# Mutational analysis of a nanobody designed against a DUF3263 protein

The target is a DUF3263 domain-containing protein from *Nocardioides*.

Target sequence: MEAITEGLTEFDREILELERQWWKYPAAKESAIRERWDISATRYYQLLNVLIDRPEALEYDPMLVRRLHRVRDARRDRRSQDRALST

Starting nanobody, numbered sequentially: QVQLVESGGGLVQAGGTLKLSCAASGSNISMRAMAWYRQAPGKQRELVASITHRRPPEYADSVKGRFTISKDNAENTLYLRMNSLKPEDTAVYYCKALIDDRRDLDLYWGQGTQVTVSS

In silico complex, binder last:
């Protein structure tokens, strides 16, 4: 029997809802994550990274997911530039 | 298979006390964020109380001073002690928890337990 994997789980939706909020300070966001779900920031971002690549997340909130992709891509580009400059 | 099972509901007179329990089934699980919700006839489901390791419990204004949420980590059980019950507290009460079962981290809901407060 297939798991219940059609569409997003409720936890997936709660993660995306938290990402919709404006977070002025990274520490405030990480504190809210620990307070709300009792998980580490590291685990949260691992879950988020997988979640935003799922088609169901894009269907749920296209503008948010595209924004989150752009943020991740910008971080990856900076790391690639930094590595190239170090050689 | 993780399941949340509520118990302790029933019929009680106004001013009475009930204690609800929500037990998580399964081995090698960790209940993380936990909460009680309720849904009265004709109303939307509302948060009643919530608890985590890191913060004091939080309560809806309508139940502050009357209800107490608590947990037993060893038994993977969430409780709601309801004192000074009013007819307005009549609802189906649901527990909700974020559960880590070593494979998945997800939110679970119990099936609910009815609380009826007669005047």
């Amino acid at each position: 029997m297939e798991a219940i994997t059609e569409g997003l789980t409720e936890f997936d939706r709660e993660i995306l809802e938290l990402e919709r909020q404006w977070w002025k300070y990274p520490a405030a966001k990480e504190s809210a994550i620990r307070e709300r779900w009792d998980i580490s920031a590291t685990r949260y971002y691992q879950l988020l990274n997988v979640l935003i690549d799922r088609p169901e997340a894009l269907e749920y909130d296209p503008m948010l997911v595209r924004r989150l992709h752009r943020v991740r891509d910008a971080r990856r580009d900076r790391r690639s530039q930094d590595r190239a400059l170090s050689t | 298979q993780v399941q949340l099972v509520e118990s302790g509901g029933g019929l009680v007179q106004a001013g009475g006390t009930l204690k609800l329990s929500c037990a998580a089934s399964g081995s090698n699980i960790s209940m993380r964020a936990m909460a009680w919700y309720r849904q009265a006839p004709g109303k939307q489901r509302e948060l009643v109380a919530s608890i985590t390791h890191r913060r004091p419990p939080e309560y809806a204004d309508s139940v502050k001073g009357r209800f107490t949420i608590s947990k037993d980590n060893a038994e993977n059980t969430l409780y709601l002690r309801m004192n000074s019950l009013k007819p307005e507290d009549t609802a189906v009460y649901y527990c909700k928890a974020l559960i880590d079962d070593r494979r998945d981290l997800d939110l679970y809901w119990g099936q609910g337990t009815q609380v009826t407060v007669s005047s």

All structures and outcomes are computational predictions assessed at the binding interface, not measurements.

## Trial 1: p.Arg32Lys/p.Leu107Asn

The p.Arg32Lys/p.Leu107Asn pair is predicted to be neutral for binding, so the starting design remains the current lead. In CDR1, Lys32 still rests against target Asp38 but loses arginine's hydrogen bond to its backbone, along with a potentially repulsive approach to target Arg43. In CDR3, Asn107 trades packing against target Phe11 and Glu14 for a hydrogen bond to Glu14. Gains and losses may cancel.

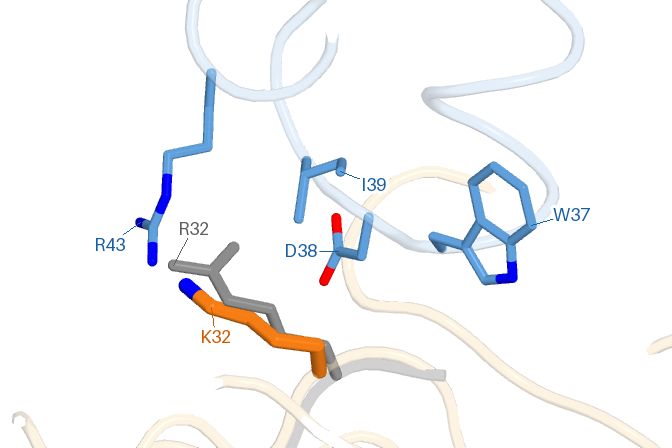
The p.Arg32Lys site, with the old side chain gray, the new one orange, and target Trp37, Asp38, Ile39 and Arg43 blue. These views use one predicted model apiece and draw its polar contacts as dashes; only those that persist from model to model count as bonds in the text.

## Trial 2: p.Asp100Glu

Relative to the current lead, p.Asp100Glu is expected to bind about equally and is not retained. Both acids form a salt bridge from CDR3 to target Arg43, suggesting that the pairing tolerates an extra methylene.

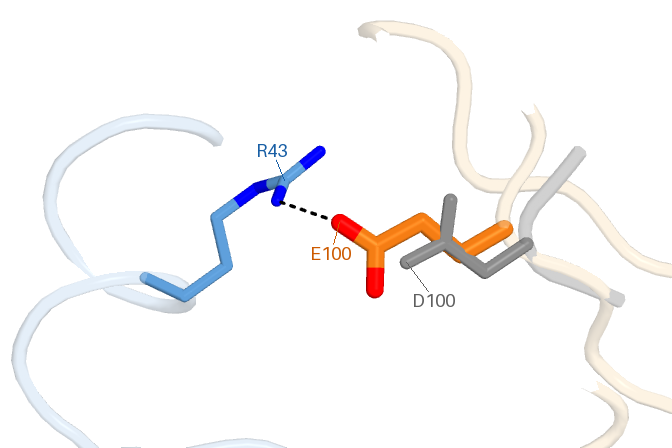
The p.Asp100Glu site with target Arg43.

## Trial 3: p.Leu105Phe

Modelling suggests that p.Leu105Phe renders the nanobody a weaker binder, and it is dropped. Leu105 in CDR3 lies against target Phe11, Ile39 and Arg43. A rigid ring may fit poorly there, although the variant cannot be placed reliably.

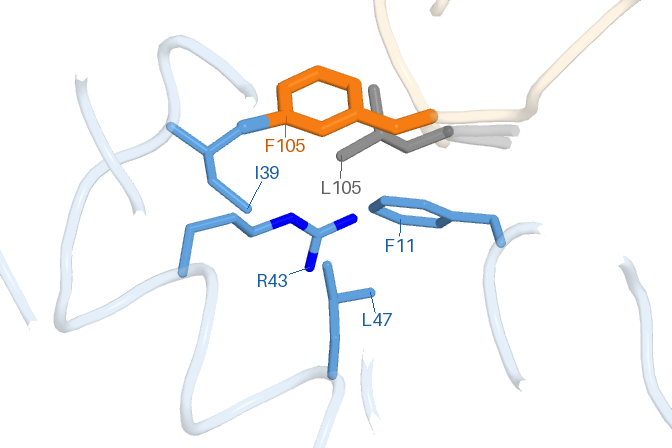
The p.Leu105Phe site with target Phe11, Ile39, Arg43 and Leu47.

## Trial 4: p.Leu98Gly/p.Asp100Tyr

The p.Leu98Gly/p.Asp100Tyr pair severely impairs predicted binding and is discarded. In the lead's CDR3, Leu98 contacts target Phe11 and Trp37, while Asp100 pairs with target Arg43. No dependable pose emerges, and the loss of a hydrophobic side chain cannot be separated from the loss of a charge.

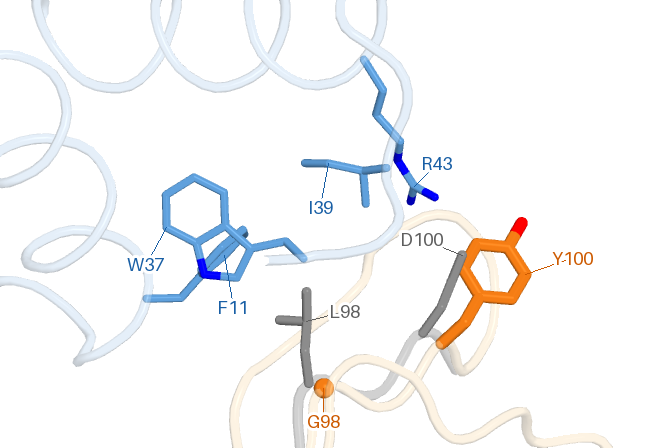
The p.Leu98Gly/p.Asp100Tyr variant overlaid on the lead's pose, with target Phe11, Trp37, Ile39 and Arg43.

## Trial 5: p.Arg55Asn/p.Leu105Tyr

Following p.Arg55Asn/p.Leu105Tyr, the modelled complex is less stable, and the lead stands. The mutations shorten a CDR2 side chain that touches target Glu35 and again replace Leu105 with a ring. Either could be responsible, and the new contacts are uncertain.

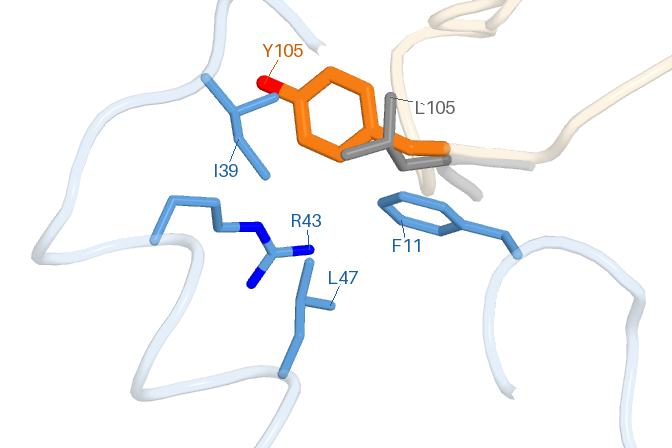
The p.Leu105Tyr site with target Phe11, Ile39, Arg43 and Leu47.

## Trial 6: p.Lys96Arg/p.Leu107Gly

The p.Lys96Arg/p.Leu107Gly pair is a large predicted loss for binding and is rejected. Binder Lys96 forms salt bridges with target Glu10 and Glu14, while Leu107 lies against both and Phe11. Arginine reshapes the charged group, and glycine removes packing surface and may loosen CDR3. The variant has no trustworthy geometry, and neither effect is isolated.

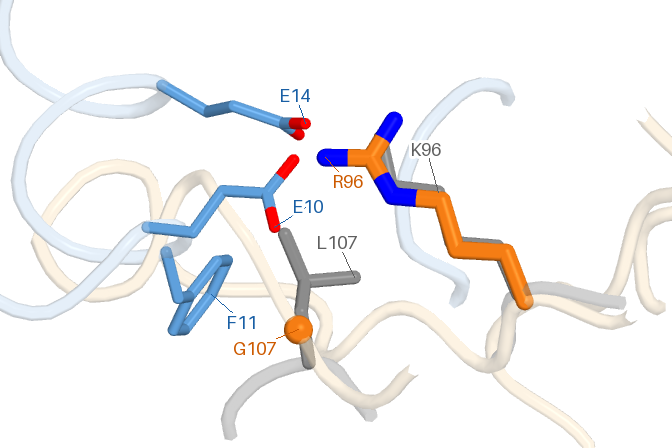
The p.Lys96Arg/p.Leu107Gly variant overlaid on the lead's pose, with target Glu10, Phe11 and Glu14.

## Trial 7: p.Leu98Val

Relative to the current lead, p.Leu98Val is expected to bind far worse and is dropped. Valine is hydrophobic but shorter, so it may not reach target Phe11 and Trp37 as leucine does. No reliable pose is available to confirm this.

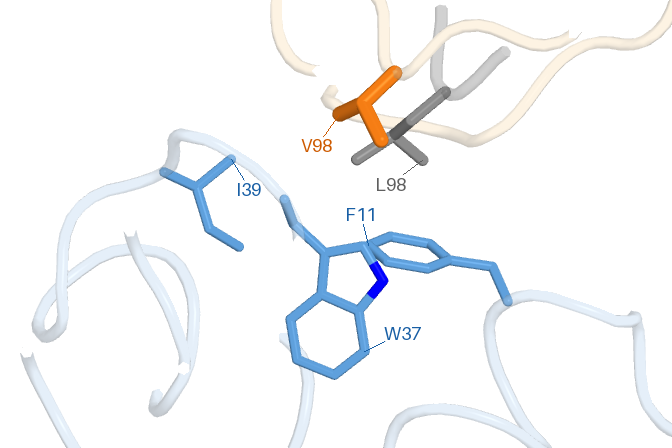
The p.Leu98Val site with target Phe11, Trp37 and Ile39.

## Trial 8: p.Leu98Arg

The p.Leu98Arg mutation is predicted to render binding much weaker and is not kept. Its contacts are unresolved, but placing a long, charged side chain where leucine meets the target's two aromatic rings plausibly carries steric and desolvation costs.

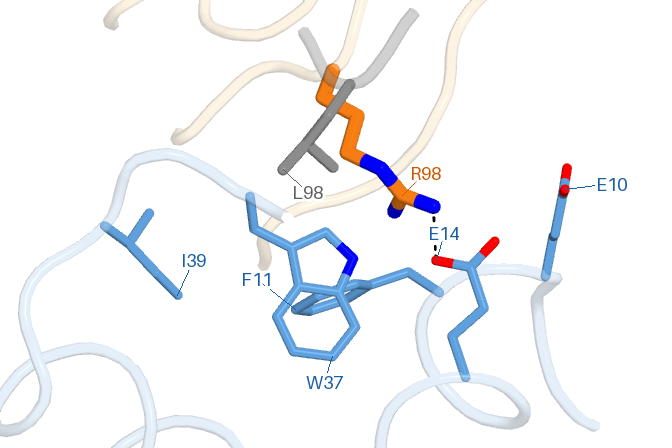
The p.Leu98Arg site with target Glu10, Phe11, Glu14, Trp37 and Ile39.

## Trial 9: p.Leu107Phe

The p.Leu107Phe mutation improves predicted binding, and this variant becomes the current lead. Like leucine, Phe107 lies against target Glu10, Phe11 and Glu14, while binder Ala33 loses contact with target Trp37. With no new partner gained, the benefit may come from the broader ring covering the same patch more fully.

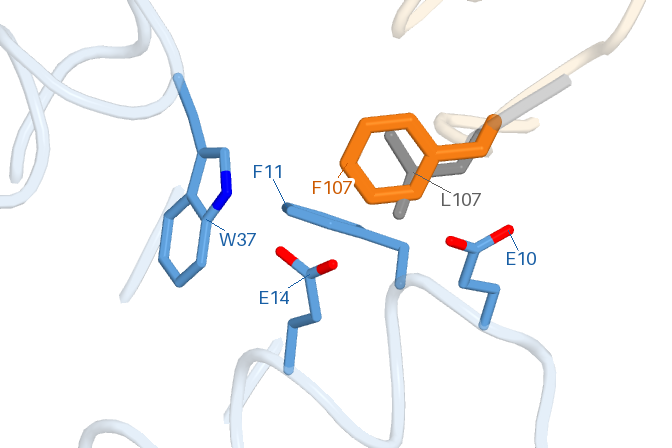
The p.Leu107Phe site with target Glu10, Phe11, Glu14 and Trp37.

## Trial 10: p.Asp100Tyr

Following p.Asp100Tyr, the computed complex is far less stable, and the lead is unchanged. The pose is uncertain, but bulky, neutral tyrosine cannot reproduce aspartate's salt bridge to target Arg43. Since glutamate is tolerated, negative charge appears to be the requirement.

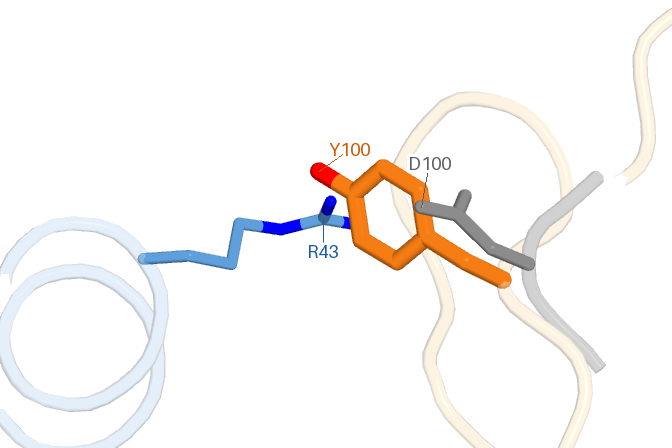
The p.Asp100Tyr variant overlaid on the lead's pose, with target Arg43.

## Trial 11: p.Arg54Ile/p.Leu98Phe

The p.Arg54Ile/p.Leu98Phe pair is a major loss for predicted binding and is discarded. Arg54 in CDR2 touches target Arg34 despite their like charges, and isoleucine removes that possible repulsion. Phe98 adds bulk where leucine meets target Phe11 and Trp37. The variant cannot be positioned with confidence, and neither mutation can be singled out.

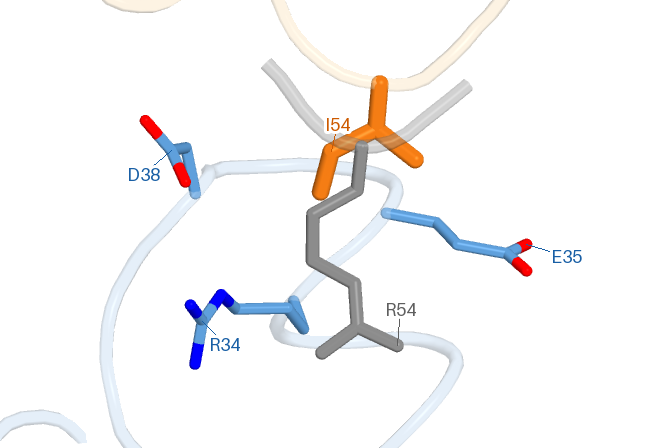
The p.Arg54Ile site with target Arg34, Glu35 and Asp38.

## Trial 12: p.Arg32Lys

Relative to the current lead, p.Arg32Lys is expected to bind worse and is not retained. Lysine stays against target Asp38, exchanging arginine's hydrogen bond to the backbone for a salt bridge. These contacts do not clearly explain the decline. The neutral result in trial 1 may reflect the different residue at binder position 107.

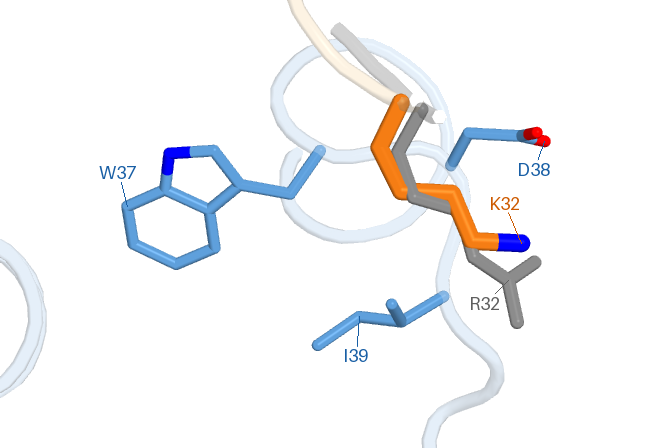
The p.Arg32Lys site with target Trp37, Asp38 and Ile39.

## Trial 13: p.Thr52Arg/p.Leu105Ile

Modelling suggests that p.Thr52Arg/p.Leu105Ile renders the nanobody a stronger binder, and both mutations enter the current lead. Position 52 in CDR2 only grazes the target before and after. Ile105 keeps contact with target Phe11 and exchanges Ile39 for Leu47, perhaps a better fit for its branched shape. Binder Ala33 regains target Trp37, and binder His53 replaces Arg54 against target Arg34, which may ease repulsion. Neither mutation can be credited alone.

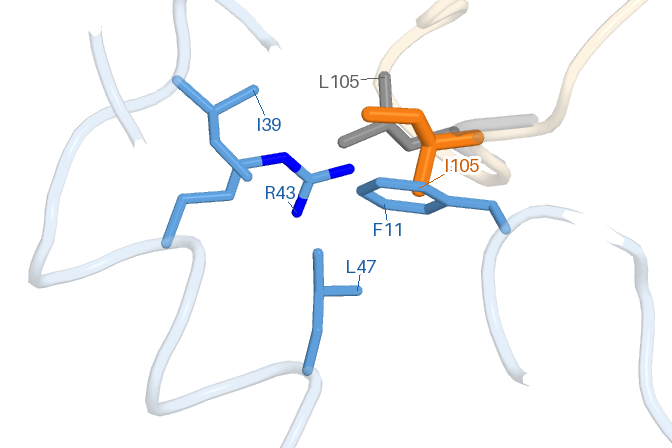
The p.Leu105Ile site with target Phe11, Ile39, Arg43 and Leu47.

## Trial 14: p.Asp100Glu

The p.Asp100Glu mutation leaves predicted binding essentially unchanged and is not adopted. The salt bridge to target Arg43 persists, again suggesting that charge matters more than length.

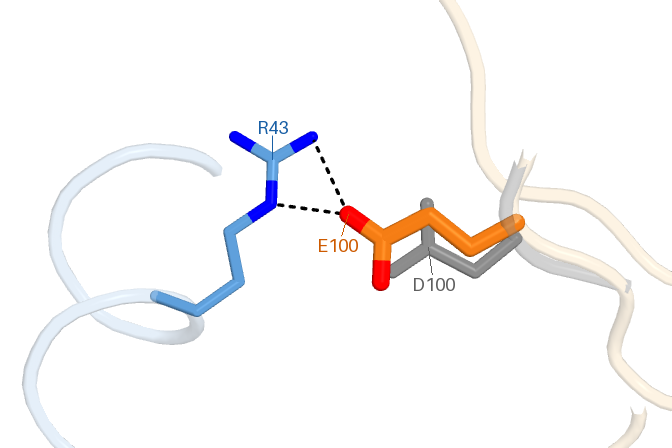
The p.Asp100Glu site with target Arg43.

## Trial 15: p.Met34Ser

Following p.Met34Ser, the modelled complex is more stable, and the variant becomes the current lead. Neither residue at this CDR1 position makes a persistent target contact. However, binder Ala33 gains a backbone-to-backbone hydrogen bond with target Trp37, and framework Lys71 gains a salt bridge to target Asp38, while binder Arg32 loses its bond to the Asp38 backbone. The smaller side chain may act indirectly by letting the loop settle differently.

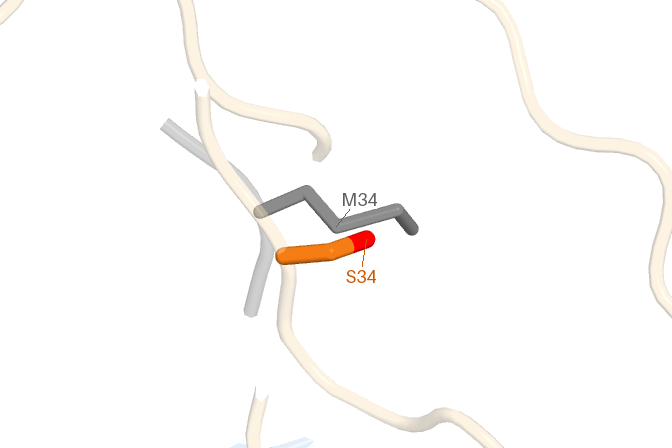
The p.Met34Ser site, with no target residue near enough to draw.

## Trial 16: p.Arg102Glu

The p.Arg102Glu mutation is predicted to be neutral for binding and is not kept. Both CDR3 side chains merely brush target Arg43, probably too lightly for the charge reversal to matter.

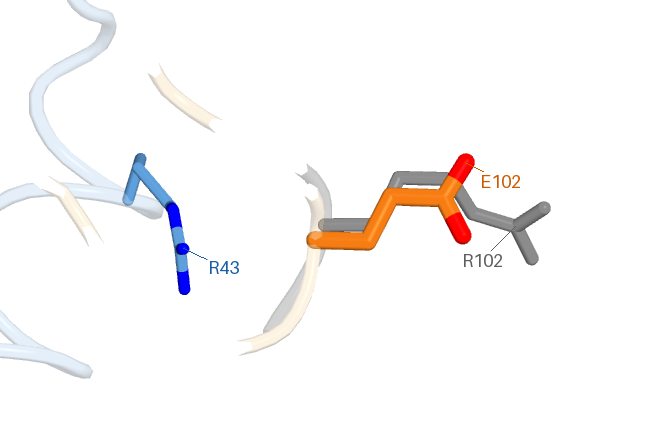
The p.Arg102Glu site with target Arg43.

## Trial 17: p.Arg32Trp

Relative to the current lead, p.Arg32Trp is expected to bind far worse and is rejected. Tryptophan touches target Asp38 and Ile39 as arginine does, but the nanobody shifts on the target. The rigid indole may fit only at the expense of the wider interface.

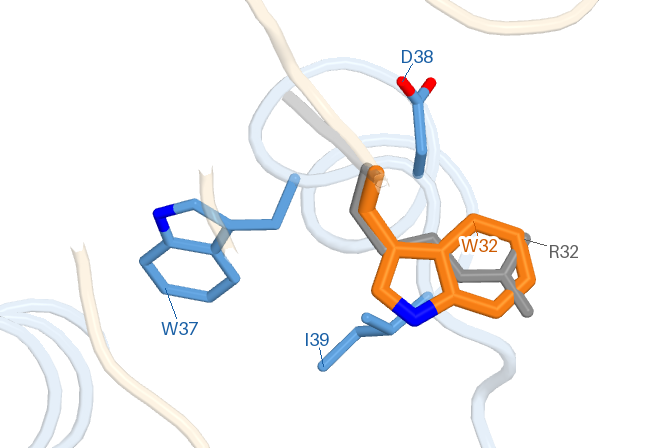
The p.Arg32Trp site with target Trp37, Asp38 and Ile39.

## Trial 18: p.Leu98Phe

The p.Leu98Phe mutation greatly impairs predicted binding and is dropped. Phe98 still meets target Phe11 and Trp37, but binder Ala33 loses both its packing and its hydrogen bond with Trp37. Binder Arg32 leaves target Ile39 and regains its bond to the Asp38 backbone. The larger ring may push CDR1 away from Trp37.

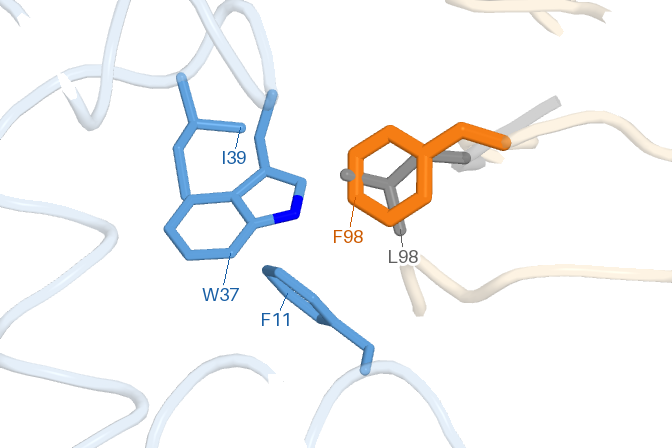
The p.Leu98Phe site with target Phe11, Trp37 and Ile39.

## Final design: p.Met34Ser/p.Thr52Arg/p.Leu105Ile/p.Leu107Phe

The best design, from trial 15, is predicted to bind far better than the starting nanobody, with moderate confidence in its interface.

Final sequence: QVQLVESGGGLVQAGGTLKLSCAASGSNISMRASAWYRQAPGKQRELVASIRHRRPPEYADSVKGRFTISKDNAENTLYLRMNSLKPEDTAVYYCKALIDDRRDIDFYWGQGTQVTVSS

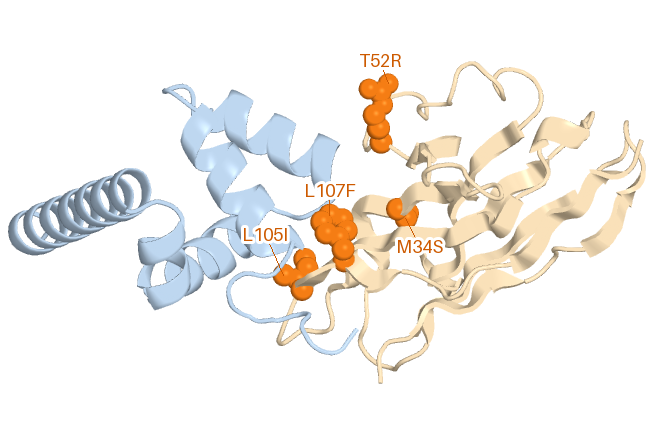
The final complex, with the target pale blue, the binder pale orange and the mutated side chains as orange spheres.

The predictions favor closely fitted hydrophobic side chains around target Phe11 and Trp37. In the binder, this means leucine at 98, phenylalanine at 107 and an aliphatic residue at 105, where isoleucine is tested only alongside Arg52.

Around this core, they favor complementary charges, most clearly an acid at binder position 100 facing target Arg43. Binder Lys96, Arg55 and Lys71 pair with target Glu10, Glu35 and Asp38, respectively, although none is tested alone. In CDR1, arginine is preferred at 32 and serine at 34, the latter apparently helping Ala33 bond to the target backbone.

The changes to avoid are smaller, aromatic or charged replacements for Leu98, tyrosine at 100, rings at 105, and tryptophan or lysine at 32.